# Mutating a minibinder against a DUF1285 domain-containing protein

The target is a DUF1285 domain-containing protein from Pseudomonadota.

Target sequence: MAIAADGTWYHEGVPIKRTELWQLFAGILRREGDSEFYLVTPVEKCRVKVVLHPLIIIDFSSSVGTDGPQLSASLNAGGCFPVSADYPLKPESRAGGAAYIELPHGLTALCSRSAWYRLVDMADEAHSIVSHGSRFFLA

Starting binder sequence: GSEESEEEKEAERKAEELIKLIKAEIGVPLDDVIEVLMGPELSEEMFKKLLKAVKEELAKYFVLKQ

All structures and binding effects described here are computed, not measured.

## 1. L58→R + Y61→N

The binder is modified through L58→R + Y61→N, and its predicted affinity falls sharply against the reference, the best design so far (here the starting one). Both helix 3 positions keep their partners: target L24 and I28 for position 58, target P42 for 61. However, binder V63 loses its backbone hydrogen bond to target G27. Polar side chains probably suit this hydrophobic surface poorly, though neither mutation can be blamed individually.

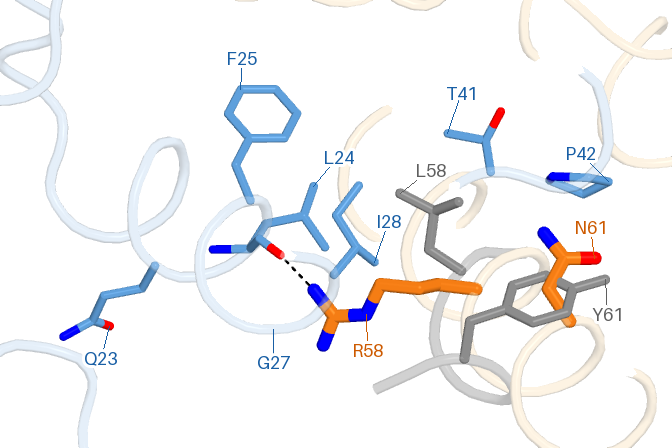
L58→R + Y61→N near target L24, I28 and P42, with old side chains gray, new ones orange and target residues blue. Dashes in these pictures mark polar contacts in a single prediction; the description keeps to bonds found in a majority of the models.

## 2. I34→A

Where I34→A is made, predicted affinity climbs. This helix 2 position rests against target H11 and F25 both before and after, so a methyl group is enough to reach them, and isoleucine may have been crowding the spot. This design becomes the reference.

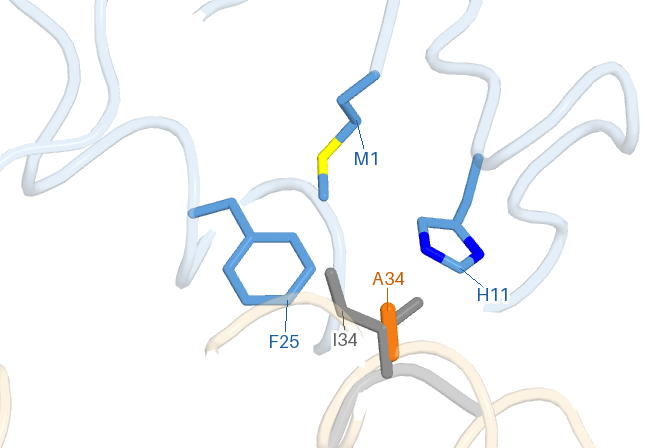
I34→A beside target H11 and F25.

## 3. F62→L

The computed binding verdict on F62→L is a step down. In the loop after helix 3, the binder's phenylalanine spans target L24, G27 and I28, whereas leucine reaches only G27. The broad ring seems necessary to cover this hydrophobic patch, and F62 stays.

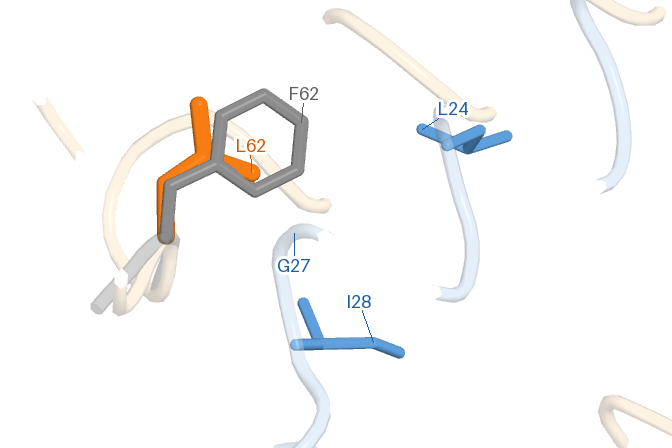
F62→L with target L24, G27 and I28.

## 4. A34→H + F47→W

Modelled engagement of the target by the A34→H + F47→W variant wanes greatly. Histidine adds a hydrogen bond to target H11 and contact with I16, but binder M38 loses target H11 and V14. Tryptophan, on helix 3, lies against target R18 as phenylalanine did. Bulk at 34 may displace M38, although the two mutations are not separated.

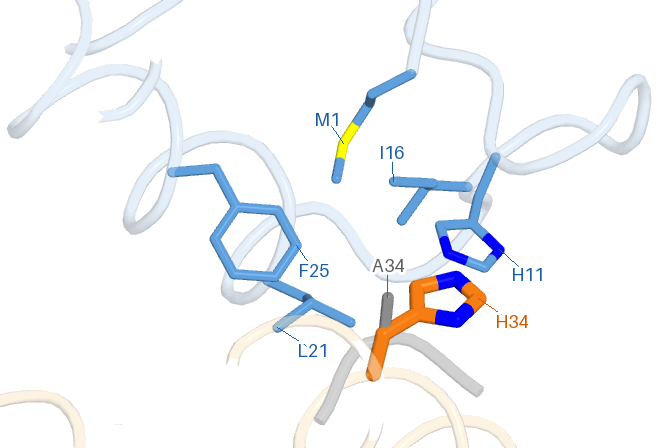
A34→H near target H11, I16 and F25.

## 5. F47→Y + L51→F

When F47→Y + L51→F is tested, it comes out ahead of the reference in predicted binding. Tyrosine keeps the contact with target R18, and its hydroxyl adds a hydrogen bond to target E20. One helical turn along, phenylalanine retains target E20 and L21 and extends to L24. Either gain could matter, and both mutations enter the reference.

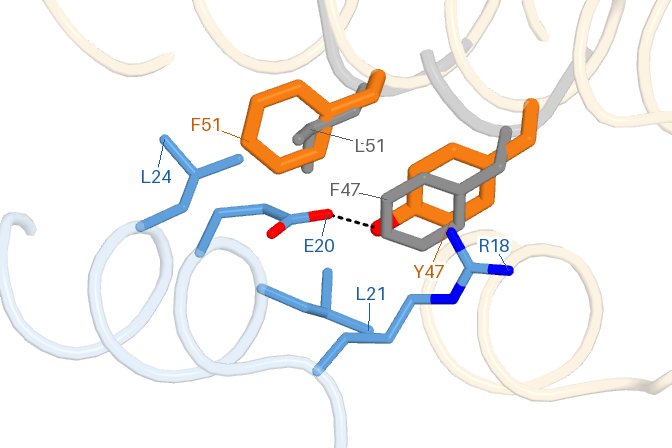
F47→Y + L51→F with target R18, E20, L21 and L24.

## 6. Y61→W + L64→K

The Y61→W + L64→K variant is expected to bind more weakly than the reference. Tryptophan still meets target P42, but lysine gives up the loop leucine's hold on target F81, P104 and L107, a largely nonpolar patch with little to offer a charge. Binder D31 also loses a hydrogen bond to target H11. This pair alone cannot show which mutation is responsible.

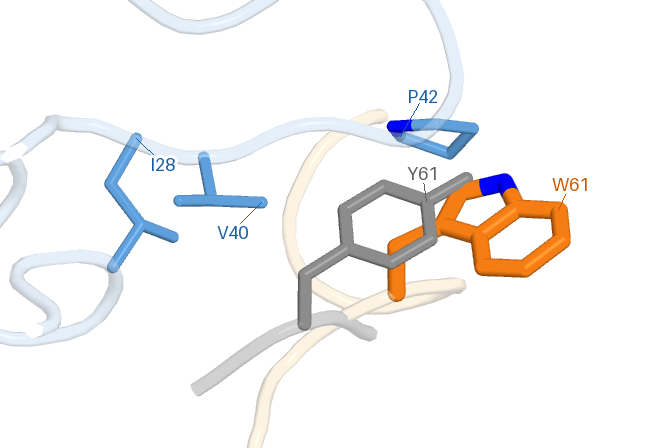
Y61→W near target I28, V40 and P42.

## 7. Y61→W

With Y61→W as the binder's only change, predicted affinity falls. Both rings touch target P42, and the contacts do not explain the loss. Since tryptophan is costly by itself, the previous result cannot simply be charged to L64→K.

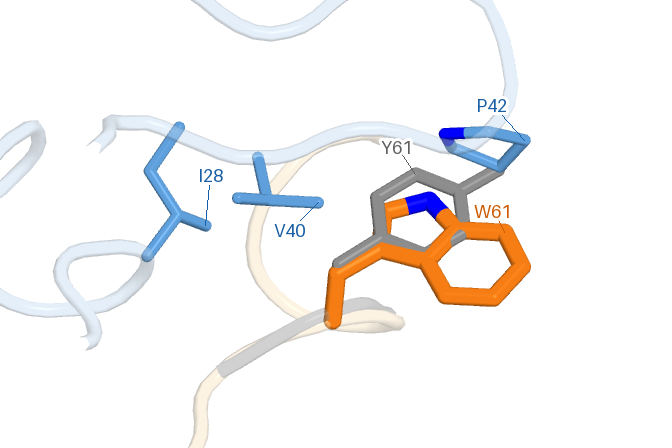
Y61→W, made alone, beside target V40 and P42.

## 8. F51→Y

Where F51→Y is made, modelled affinity is roughly preserved. The ring still covers target E20 and L24, gaining a hydrogen bond to the E20 backbone while losing L21. The polar gain and nonpolar loss may cancel, and the reference keeps F51.

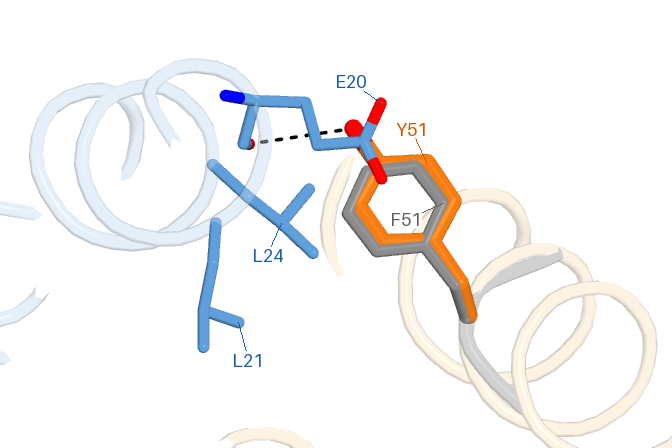
F51→Y with target E20, L21 and L24.

## 9. F51→Q

For F51→Q, the computed verdict is much weaker binding. Glutamine only grazes target E20 and L24 and leaves L21, while the salt bridge from binder E44 to target R18 disappears. Taken with leucine, phenylalanine and tyrosine, this suggests that position 51 needs a substantial hydrophobic surface.

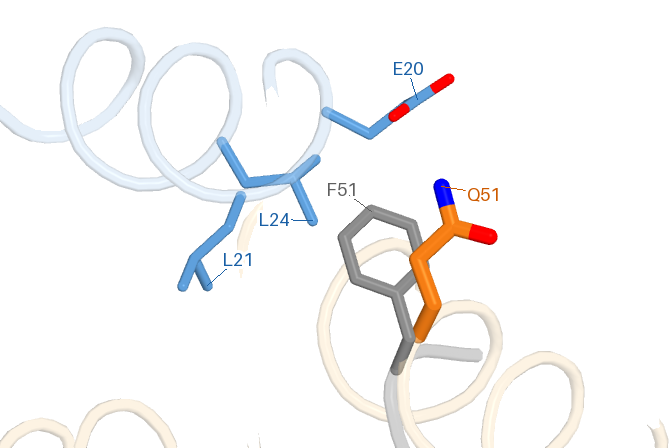
F51→Q against target E20, L21 and L24.

## 10. E44→D

Predicted engagement by the binder's E44→D variant is about unchanged. The shorter acid on helix 3 loses the salt bridge to target R18, while binder Q66 gains a hydrogen bond to the backbone of target C80. The bridge may be worth little, or the new bond may offset its loss. The reference retains glutamate.

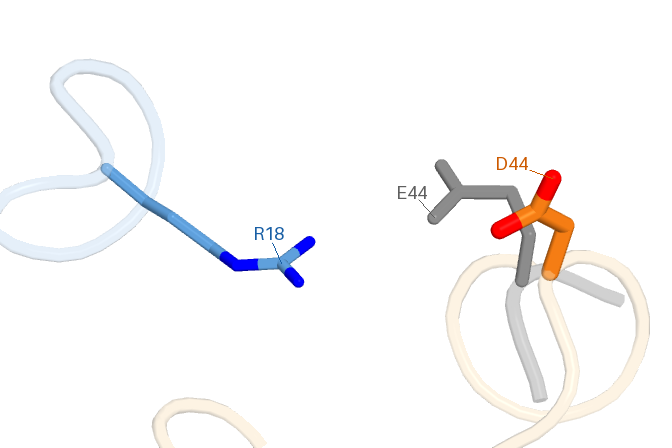
Binder E44→D near target R18.

## 11. A34→G

Once A34→G is tested, it lands far behind the reference in predicted binding. Glycine has no lasting contact with target H11 or F25, the binder shifts position, and its D31 loses the hydrogen bond to target H11. Alanine's methyl probably seats the helix, which glycine's flexibility may also destabilize. Shrinking this side chain evidently has a limit.

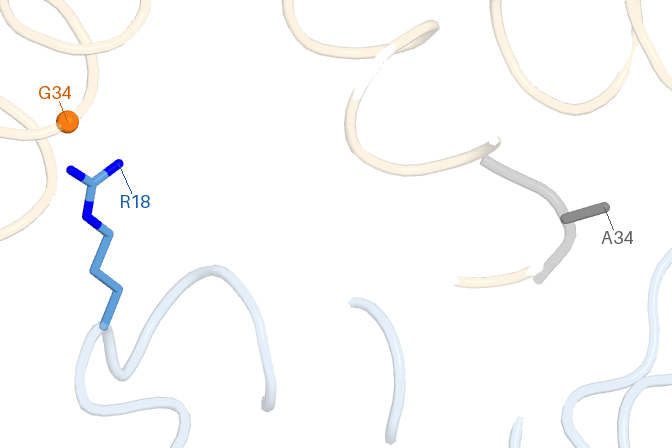
A34→G near target R18, with the old binder laid onto the new pose.

## 12. Y61→W + V63→A

The Y61→W + V63→A variant should, by the prediction, bind less tightly than the reference. Tryptophan stays on target P42, but loop position 63 loses both its contact with target H105 and its backbone hydrogen bond to target G27. Valine may help hold that backbone in place. Because Y61→W is unfavorable alone, the cost of V63→A remains uncertain.

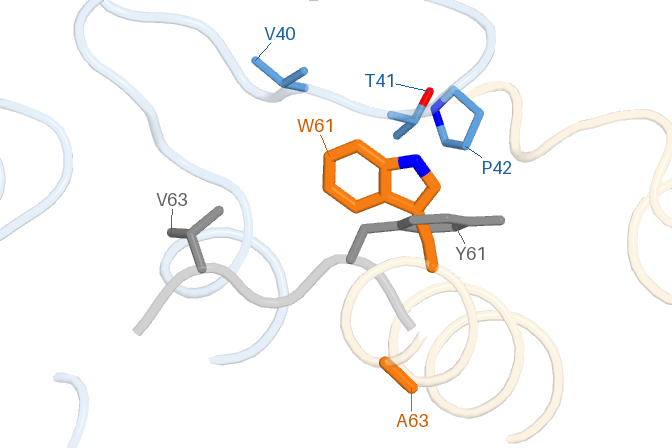
Y61→W near target V40, T41 and P42, with the old binder laid onto the new pose.

## 13. L30→R + M38→L

The binder is altered through L30→R + M38→L, and its expected affinity drops steeply. In the reference, binder L30 nestles against target I28, L39 and E44, with a backbone hydrogen bond to the last, while binder M38 covers target H11, V14 and I16. The variant cannot be placed reliably, so its contacts are unknown. Burying arginine's charge is a plausible problem, but leucine could also disturb the other end of helix 2.

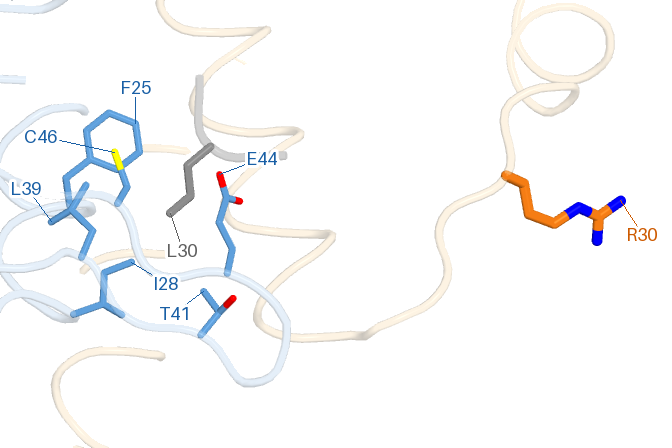
L30→R near target I28, L39 and E44, with the variant laid onto the earlier design's pose.

## 14. D31→E

Where D31→E is made, predicted affinity holds about steady. On helix 2, aspartate hydrogen-bonds to target H11 and sits near the like charge of target E44. Glutamate loses that bond, touches target C46 and approaches target E12 instead. Each acid has an unfavorable neighbor, which may explain the tie, and D31 stays.

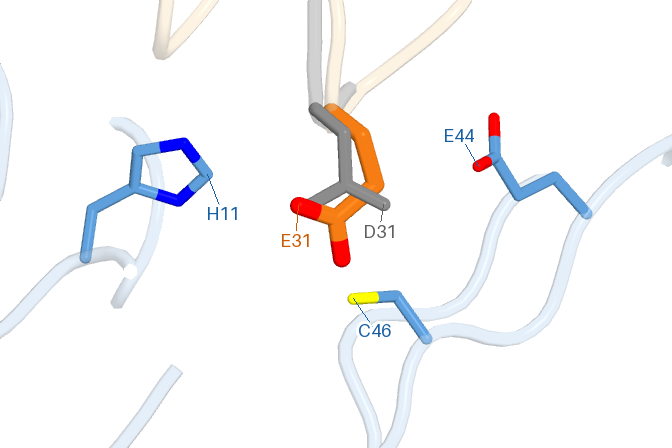
D31→E among target H11, E44 and C46.

## 15. V54→Y

The computed binding verdict on V54→Y is an improvement. Valine on helix 3 sits against target L24, whereas tyrosine only brushes target L24, F25 and T41. Around it, binder L30 and L58 gain target T41 and binder E57 gains target P42, although L30 loses its packing against target I28 and E44. The benefit may therefore come from resettling the neighbors. This design becomes the reference.

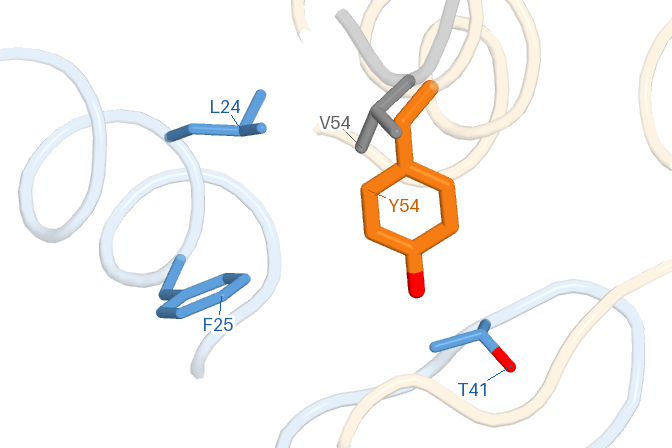
V54→Y near target L24, F25 and T41.

## 16. G27→A + Y61→W

Modelled engagement by the binder's G27→A + Y61→W variant wanes. Alanine, in the loop before helix 2, firms up a faint contact with target V43. Tyrosine in this reference lies across target V40, T41 and P42 and hydrogen-bonds to the backbone of target R30; tryptophan loses V40 and that bond. This fits the earlier tryptophan results and leaves alanine's own effect unknown.

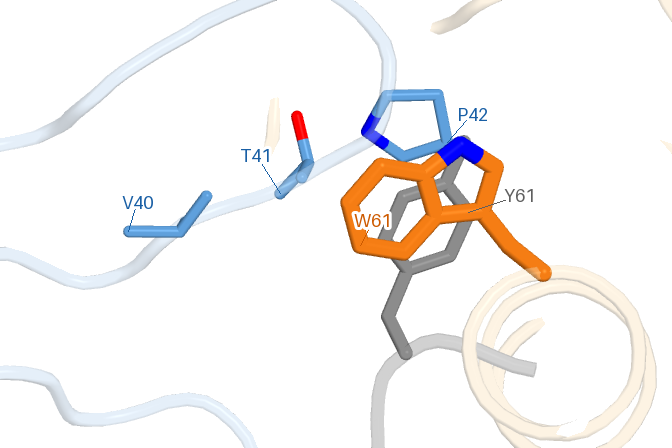
Y61→W with target V40, T41 and P42, with the old binder laid onto the new pose.

## 17. A34→F + Y61→F

On testing, A34→F + Y61→F trails the reference by far in predicted affinity. F34 adds target I16 and L21 to its partners, but binder M38 again loses target H11 and V14, as it did with histidine at 34. F61 keeps tyrosine's packing without the hydrogen bond to target R30. Crowding and the missing hydroxyl could both contribute.

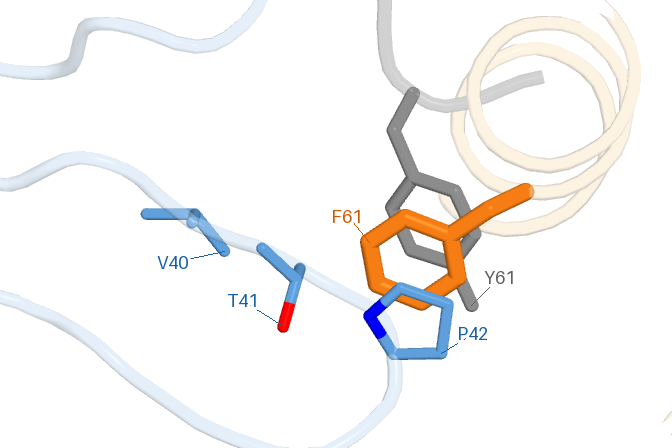
Y61→F over target V40, T41 and P42, with the old binder laid onto the new pose.

## 18. K48→R

The K48→R variant is expected to bind on a par with the reference. The helix 3 lysine has no persistent target partner. Arginine forms a salt bridge with target E20 but also nears the positive target R18, and binder Y47 no longer packs against E20. These effects may balance, and K48 stays.

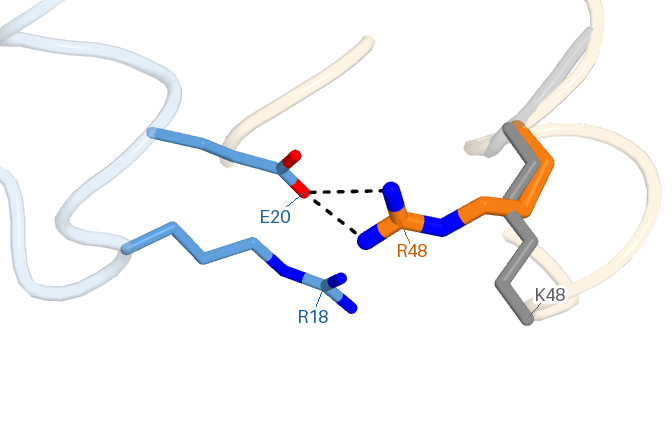
K48→R near target R18 and E20.

## What this target wants from a binder

The best design overall is design 15, which carries I34→A + F47→Y + L51→F + V54→Y. It is predicted to bind far better than the starting binder, with a confidently modelled interface.

Final binder sequence: GSEESEEEKEAERKAEELIKLIKAEIGVPLDDVAEVLMGPELSEEMYKKLFKAYKEELAKYFVLKQ

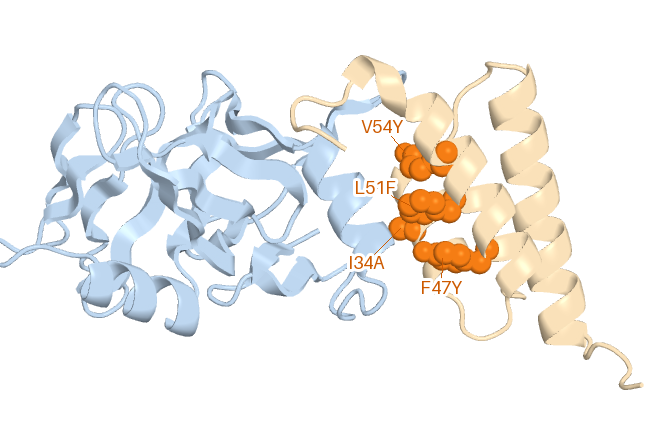
The final complex, with the target pale blue, the binder pale orange and side chains that differ from the start shown as orange spheres.

On helix 2, the predictions favor alanine at 34 against target H11 and F25, flanked by hydrophobic L30 and M38. Glycine appears too small there, and both designs with a ring at 34 fare badly.

On helix 3 and the following loop, they favor hydrophobic coverage of target L21, L24 and I28 by binder F51, L58 and F62, with tyrosine tolerated at 51 and preferred to valine at 54. Binder Y47 and Y61 combine ring packing with hydrogen bonds to target E20 and the target R30 backbone, respectively. Binder V63 and L64 extend the interface to target H105, F81 and L107, though neither is tested alone.

The predictions argue against glutamine at 51, leucine at 62 and tryptophan at 61, and, less directly, against charges at the hydrophobic positions 30, 58 and 64. Swaps that keep the charge at binder positions 31, 44 and 48 change little, so the computed gains lie mainly in how well nonpolar and aromatic side chains fit.